Q: What is the target?

A: It is Mini-ribonuclease 3, an RNA-cutting enzyme from Paenibacillaceae, possibly just one domain of it. The binder is a 63-residue minibinder.

Q: The target sequence is MNGREEGSALLFHLPAKPPQLMNPVVLAYIGDAVYELLVRQYLISLPNQKSNHLHREATRYVSAKGQRAVLERWQPHLTEEEADVVRRGRNAKSGNPPKNADPADYRLATALESLVGYLYYEGRTGRLHELLRIGLGEEGSS

The starting binder is SRAEVRRLQRGFAAASRADRDQVLVVLRAAAAGETGEEVDRDEERLGRLHNERRSYKEQLYAQ

Here is the predicted structure of the unmutated complex.
């Protein structure tokens, strides 16, 4: 198992609360940045690095609809703990989304980001990579 | 307080699985009982800001 490679997770400041007690929207706040970083790392690892290609491919994964689709692919693989984090993020009191947004897409995108932020603060980078492989359509490579 | 959070984090990491689960139950129940109205209002405000930022990001990525 490779998870002991604790390369820098870019975690220089611990959160002021245990992640289990953090507001799910605050978890999504950091998870949005972490998820986009990980998506960009994945795309840059592929041969075509032209800017318009990177931009269009990133859109597939970081849009609200794209994040909902990724989360749906993760769901059968989540542990009980992870599913609880997703549920709390989905049910958070987020207020109304913009009028043209699909509220379910926004809630589920936030739920994905809550889980990403949670796993990030827990130091579970290997698990994050495993879930990204599942969600981004990688063909079983670990 | 930050000091209190650090103590909880250290105790939580050192606890057995059963003890960790029980600590979470107690901590969540206490948090839910103390500042529910303020916590709810703050969560909704953060969520609105998060949704607004997502809307701007959606526009950027759509173009």
């Amino acid at each position: 198992m490779n998870g002991r490679e604790e390369g820098s997770a870019l975690l220089f400041h611990l959160p002021a609360k245990p992640p289990q007690l953090m507001n799910p929207v605050v978890l999504a706040y950091i998870g949005d940045a972490v998820y986009e970083l990980l998506v960009r790392q994945y795309l840059i690892s592929l041969p075509n690095q032209k800017s318009n290609h990177l931009h269009r491919e990133a859109t597939r994964y970081v849009s609200a609809k794209g994040q909902r689709a990724v989360l749906e692919r993760w769901q059968p693989h989540l542990t009980e703990e992870e599913a609880d984090v997703v549920r709390r993020g989905r049910n958070a009191k987020s207020g109304n989304p913009p009028k043209n947004a699909d509220p379910a897409d926004y809630r589920l995108a936030t739920a994905l980001e809550s889980l990403v932020g949670y796993l990030y603060y827990e130091g579970r980078t290997g698990r994050l990579h495993e879930l990204l492989r599942i969600g981004l359509g990688e063909e079983g490579s670990s | 307080s930050r000091a209190e959070v650090r103590r909880l984090q250290r105790g939580f990491a050192a606890a057995s699985r059963a003890d960790r689960d029980q600590v979470l139950v107690v901590l969540r129940a206490a948090a839910a009982g103390e500042t529910g109205e303020e916590v709810d209002r703050d969560e909704e405000r953060l969520g609105r800001l998060h949704n607004e930022r997502r809307s701007y990001k959606e526009q950027l990525y759509a173009q």

Where do they meet?

A: The site spans several target helices and nearby loops. It includes hydrophobic Val25 and Ala28, acidic Asp32, Glu36 and Glu113, and the loop from Lys93 to Pro98. The binder's second helix lies across it, while the first sits near target Gln20. All structures and binding outcomes here are computed, not measured.

Q: What does H50F, in the second helix, do?

A: The modelled interaction gets weaker. His50 rests against target Val25 and Ala28 and hydrogen-bonds to Glu113. Phenylalanine cannot make that bond, which may matter in this particular design, but the variant has no reliable pose to inspect.

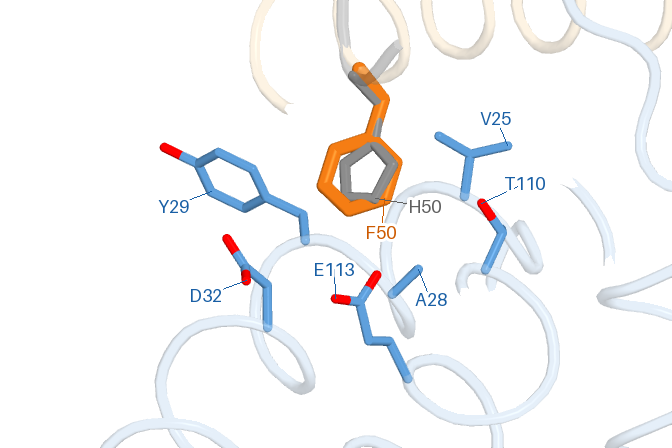
H50F near target Val25, Ala28 and Glu113, with the old side chain gray, the new one orange and target residues blue. These views use one predicted model apiece and draw its polar contacts as dashes; the text goes by what most predictions agree on, which may be fewer bonds.

Q: And Y61K, near the end of that helix?

A: This also weakens the modelled interaction, and the binder's placement becomes uncertain. Tyr61 hydrogen-bonds to target Glu36 and lies against His55, Ala58, Thr59 and Val62. Lysine could pair with the glutamate but probably cannot replace the ring's broad surface.

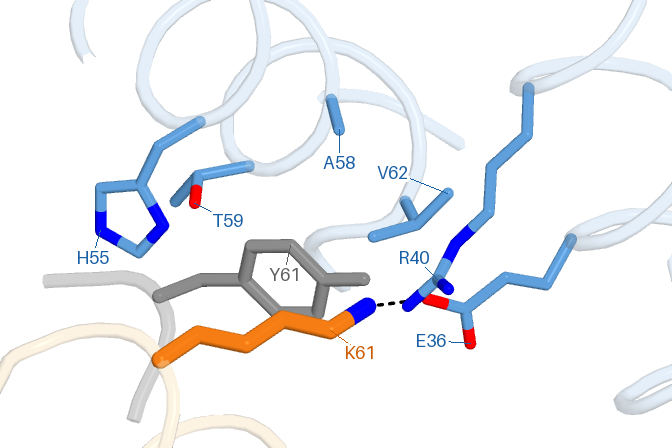
Y61K with target Glu36, His55, Ala58, Thr59 and Val62.

Q: What about L27F, in the first helix?

A: The modelled interaction gets much stronger, making this the baseline. Leu27 touches target Leu21, whereas Phe27 meets Ala16 in a shifted pose. Binder Val23 now reaches target Val26 and Tyr29, and binder Val26 reaches target Asn23. Binder Arg28 leaves the like-charged target Arg88, though binder Glu43 loses Lys93. The benefit may come more from this repositioning than from the ring itself.

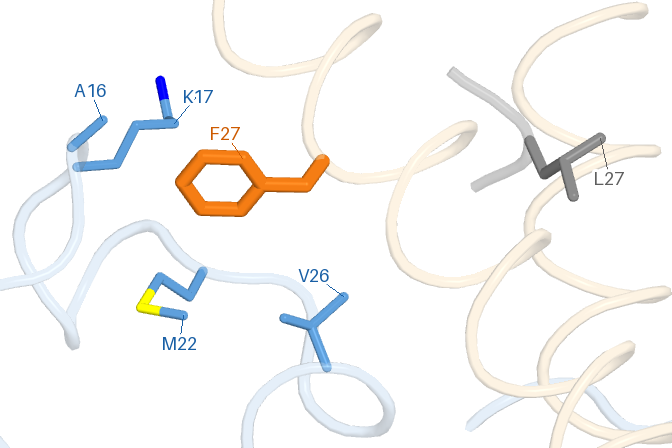
L27F with target Ala16, Lys17, Met22 and Val26, the old binder laid onto the new pose.

Q: How does H50F fare on this baseline?

A: The modelled interaction holds about steady, so His50 stays. Phe50 keeps target Val25 and Ala28, loses the bond to Glu113 and adds Thr110. In this setting, hydrophobic contact seems to offset the lost bond.

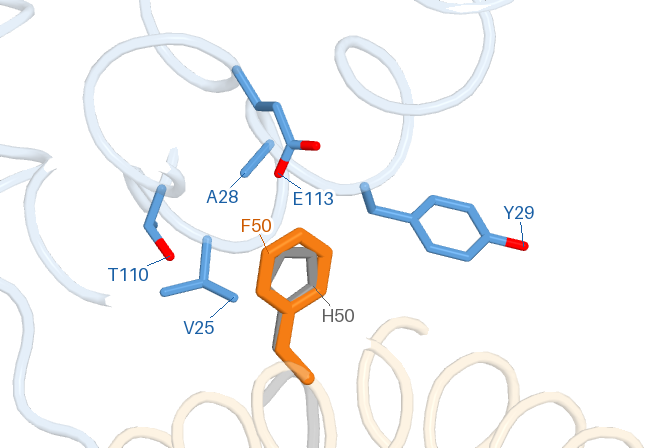
H50F with target Val25, Ala28, Thr110 and Glu113.

Q: What happens with K57M, in the second helix?

A: It leaves the modelled interaction far weaker, with no dependable pose. Lys57 forms salt bridges with target Asp32 and Glu36. Methionine is similarly long but neutral, so the missing charge is the likely cause.

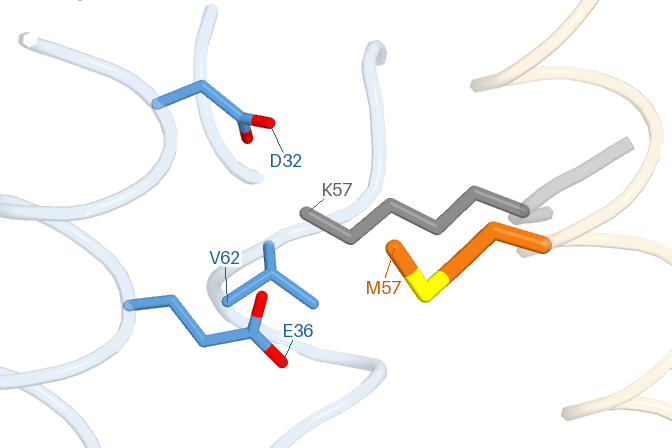
K57M with target Asp32, Glu36 and Val62.

Q: And V23M, in the first helix?

A: The modelled interaction weakens sharply. Met23 touches target Val26 and Tyr29 just as valine does, but binder Val26, Phe27 and Ala30 lose target Asn23, Ala16 and Lys17, respectively. Despite new contacts elsewhere, the longer side chain may push this helix out of place.

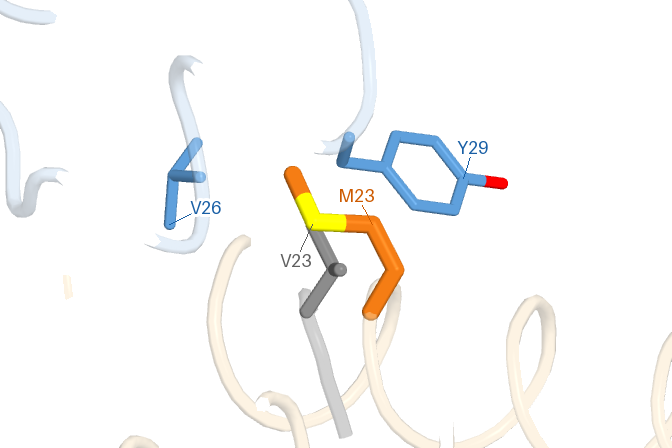
V23M with target Val26 and Tyr29.

Q: What about E34L, in the binder's loop?

A: The modelled interaction is essentially unchanged, and the baseline stands. Neither side chain makes lasting contact with the target. Binder Glu43 loses its hydrogen bond to target Asn23, at no apparent cost.

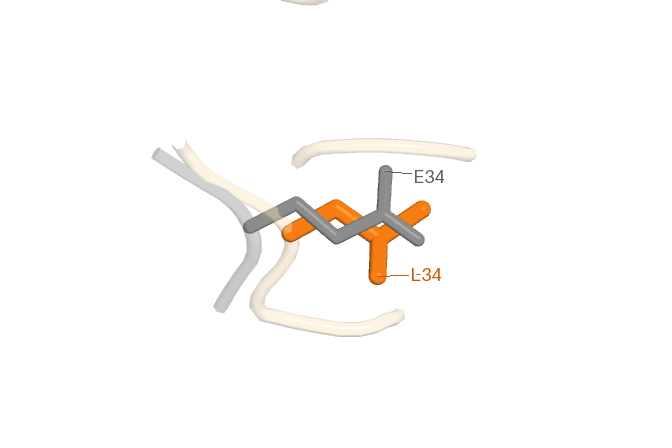
E34L, with no target residue close enough to draw.

Q: What do A30I, E43R and E58K do together?

A: They make the modelled interaction much weaker, and no trustworthy pose emerges. In the baseline, Ala30 contacts target Lys17, Glu43 bonds to Asn23, and Glu58 bonds to Tyr106 and the Ala64 backbone. Lysine cannot accept those hydrogen bonds as Glu58 does, though any of the changes could be responsible.

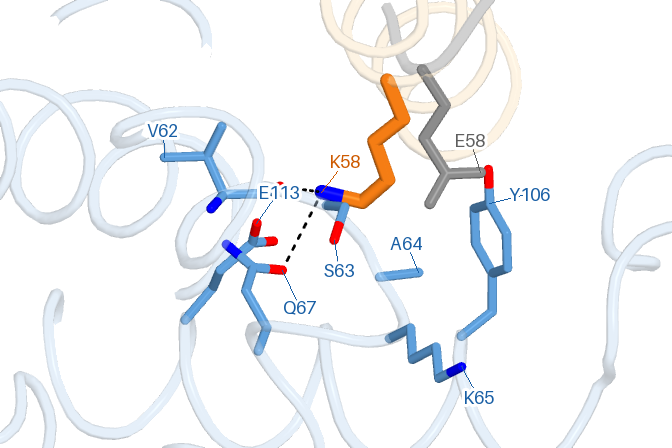
E58K with target Ser63, Ala64, Lys65 and Tyr106.

Q: And A30V with R48E and N51D?

A: A far weaker modelled interaction results. Val30 keeps target Lys17 but lacks alanine's backbone bond to it. Glu48 meets Gly95, where arginine only grazes Ser94. Asp51 retains Pro98 and Tyr106 and bonds to Ser94. Elsewhere, binder Glu44 loses its bond to target Gly95, and binder Glu58 loses Ser63. The added negative charge may suit this loop poorly, but the contacts single out no cause.

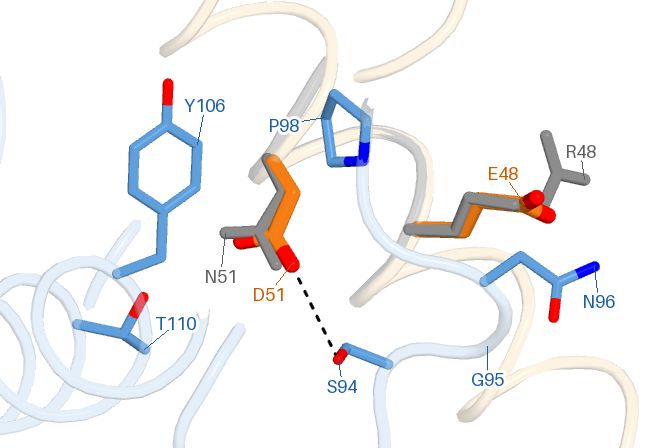
N51D and R48E with target Ser94, Gly95, Pro98 and Tyr106.

Q: What about E43T, R48Y and R54L, all in the second helix?

A: The modelled interaction becomes much weaker, with no settled pose. Glu43 and Arg48 contribute little contact in the baseline, but Arg54 forms a salt bridge with target Glu113, bonds to Gln67 and Thr110, and lies against Tyr106 and Ala109. Leucine offers none of that polar chemistry, making it the main suspect.

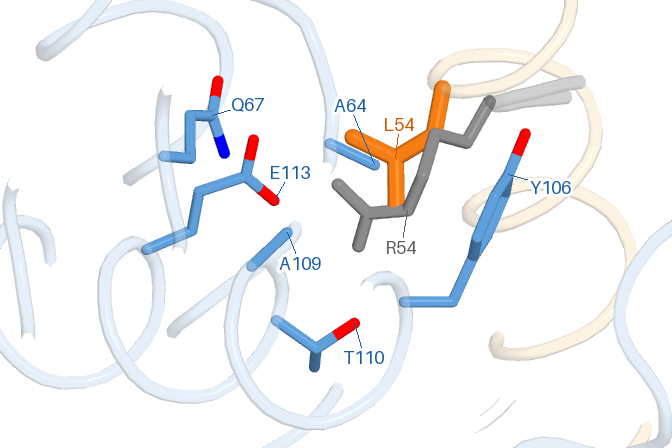
R54L with target Gln67, Tyr106, Thr110 and Glu113.

Q: What does E58D do alone?

A: It makes little difference to the modelled interaction and is not kept. The shorter acid loses target Tyr106 but still touches Ser63 and bonds to the Ala64 backbone, which appears to be enough.

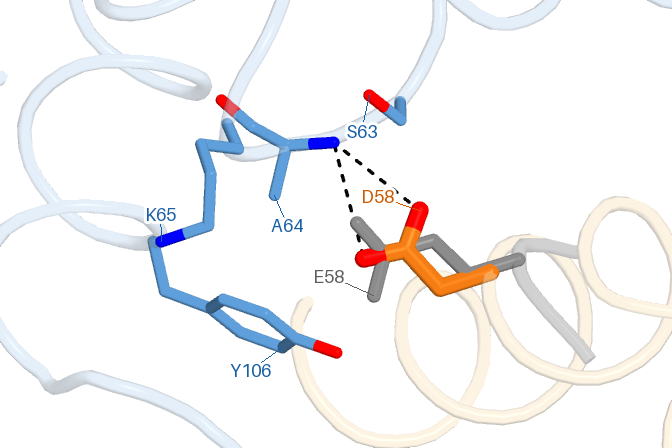
E58D with target Ser63, Ala64 and Tyr106.

Q: How about F27I, R54M and K57Y?

A: The modelled interaction is far weaker, and the pose is unresolved. The changes remove the ring beside target Ala16 and the charges that pair with Glu113, Asp32 and Glu36. Losing Lys57 is already costly alone, so it could account for much of this.

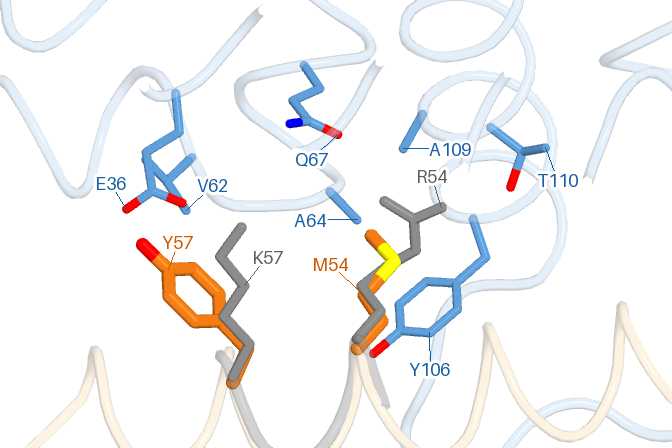
R54M and K57Y with target Glu36, Gln67 and Tyr106, the variant laid onto the earlier design's pose.

Q: And R2G, F27L and H50P?

A: Together they greatly weaken the modelled interaction, leaving no convincing pose. Arg2 has no stable target contact, and Phe27, beside target Ala16, reverts to its starting residue. Proline plausibly does the most harm, since it disrupts helices and here replaces the histidine facing target Val25, Ala28 and Glu113.

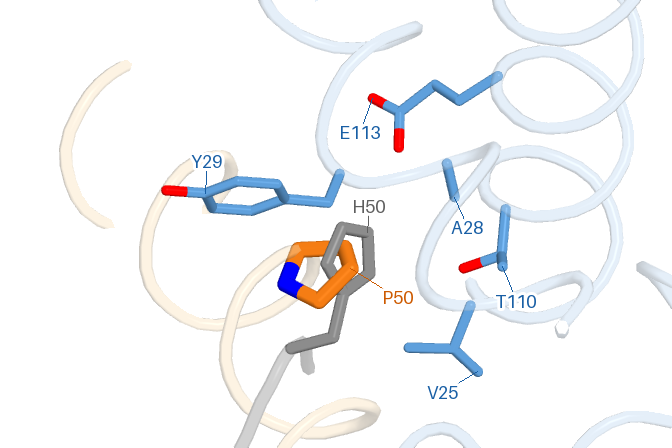
H50P with target Val25, Ala28 and Glu113.

Q: What about D19T, F27L and H50F?

A: The modelled interaction gets stronger, and this variant becomes the baseline. Thr19 sits against target Tyr29, which aspartate only brushes. Phe50 gives up Glu113 but joins it at Tyr29 while keeping Val25 and Ala28. Leu27 loses Ala16 and just skims target Val26, and binder Ser55 gains a backbone bond to target Tyr106. Closer packing around Tyr29 may explain the gain, though no single change can take the credit.

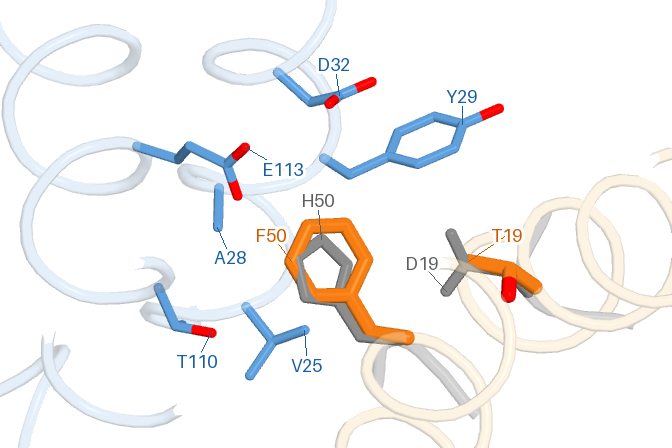
H50F and D19T with target Val25, Ala28 and Tyr29.

Q: What do R20Y, V23I and R54A do?

A: They weaken the modelled interaction. Tyr20, like arginine, only grazes target Tyr29, and Ile23 preserves valine's contacts. Ala54 loses arginine's polar network and hardly reaches target Tyr106, from which binder Ser55 and Glu58 also lose contacts. Those losses probably outweigh a new bond from binder Tyr61 to target Arg40.

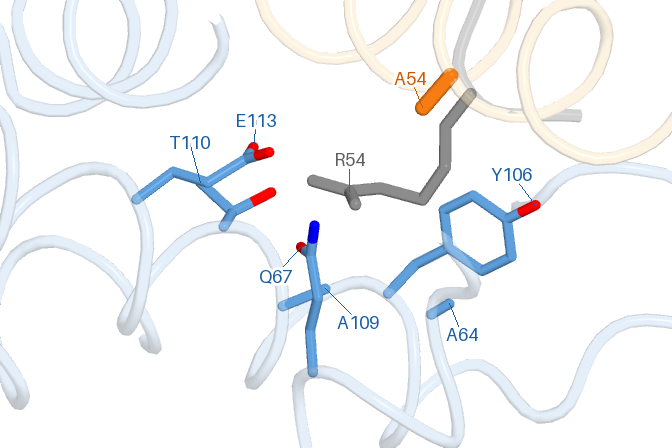
R54A with target Gln67, Tyr106, Thr110 and Glu113.

Q: And E44Q, in the second helix?

A: The modelled interaction stays about level, so Glu44 remains. Glutamate lies along target Lys93, Ser94 and Gly95 and bonds to the Gly95 backbone, while glutamine keeps only Ser94. Binder Glu43 gains a salt bridge with Lys93, perhaps compensating.

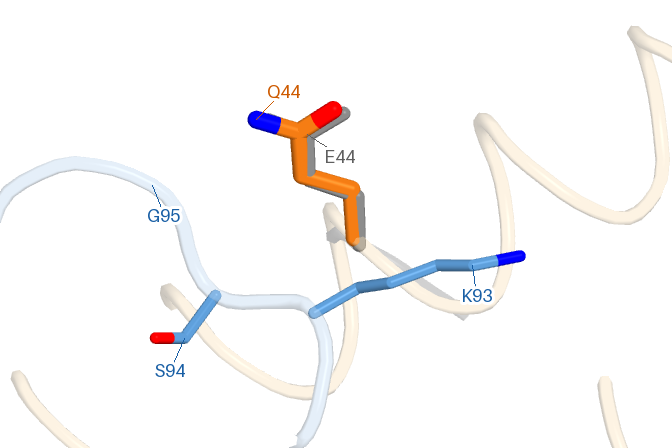
E44Q with target Lys93, Ser94 and Gly95.

Q: What about A31G, in the first helix?

A: No real shift appears in the modelled interaction, and the baseline stands. Either residue has only glancing contact with target Lys17, so the methyl group seems dispensable.

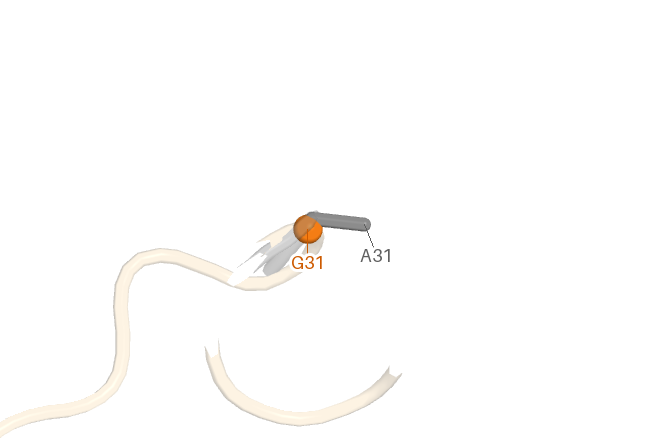
A31G, with no target residue close enough to draw.

Q: Which design is best overall?

A: The variant from D19T, F27L and H50F, whose modelled interaction is far stronger than the start's, with a confidently predicted interface. Position 27 is leucine again, so only D19T and H50F distinguish it from the start.

Its sequence is SRAEVRRLQRGFAAASRATRDQVLVVLRAAAAGETGEEVDRDEERLGRLFNERRSYKEQLYAQ

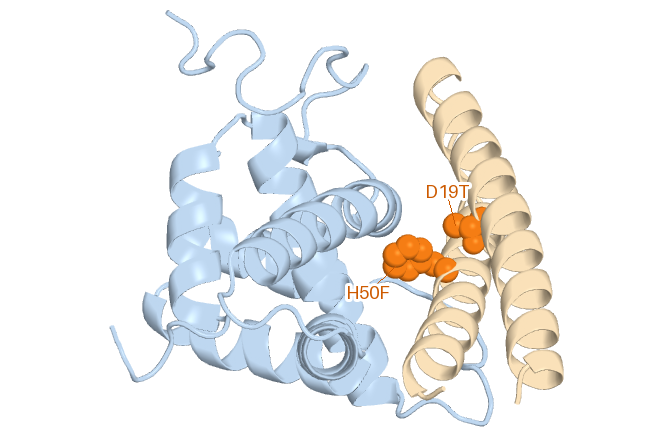
The final complex, with the target pale blue, the binder pale orange and side chains that differ from the start as orange spheres.

Q: What does this target want from a binder?

A: The predictions favor a second helix with positive side chains facing the target's acids: Lys57 at Asp32 and Glu36 and, on evidence from combined changes only, Arg54 at Glu113. Arg53 also pairs with Asp32 but is never varied. Position 61 favors tyrosine over lysine, and position 58 accepts either acid against the target's Ala64 backbone.

Around target Val25, Val26, Ala28 and Tyr29, the predictions favor close, uncharged packing from binder Thr19, a compact Val23 and Phe50, although Phe50 gives no gain alone. Binder positions 31, 34 and 44 tolerate the changes tried. The predictions argue against neutralizing positions 54 and 57, lengthening position 23 to methionine and, probably, putting proline in the second helix.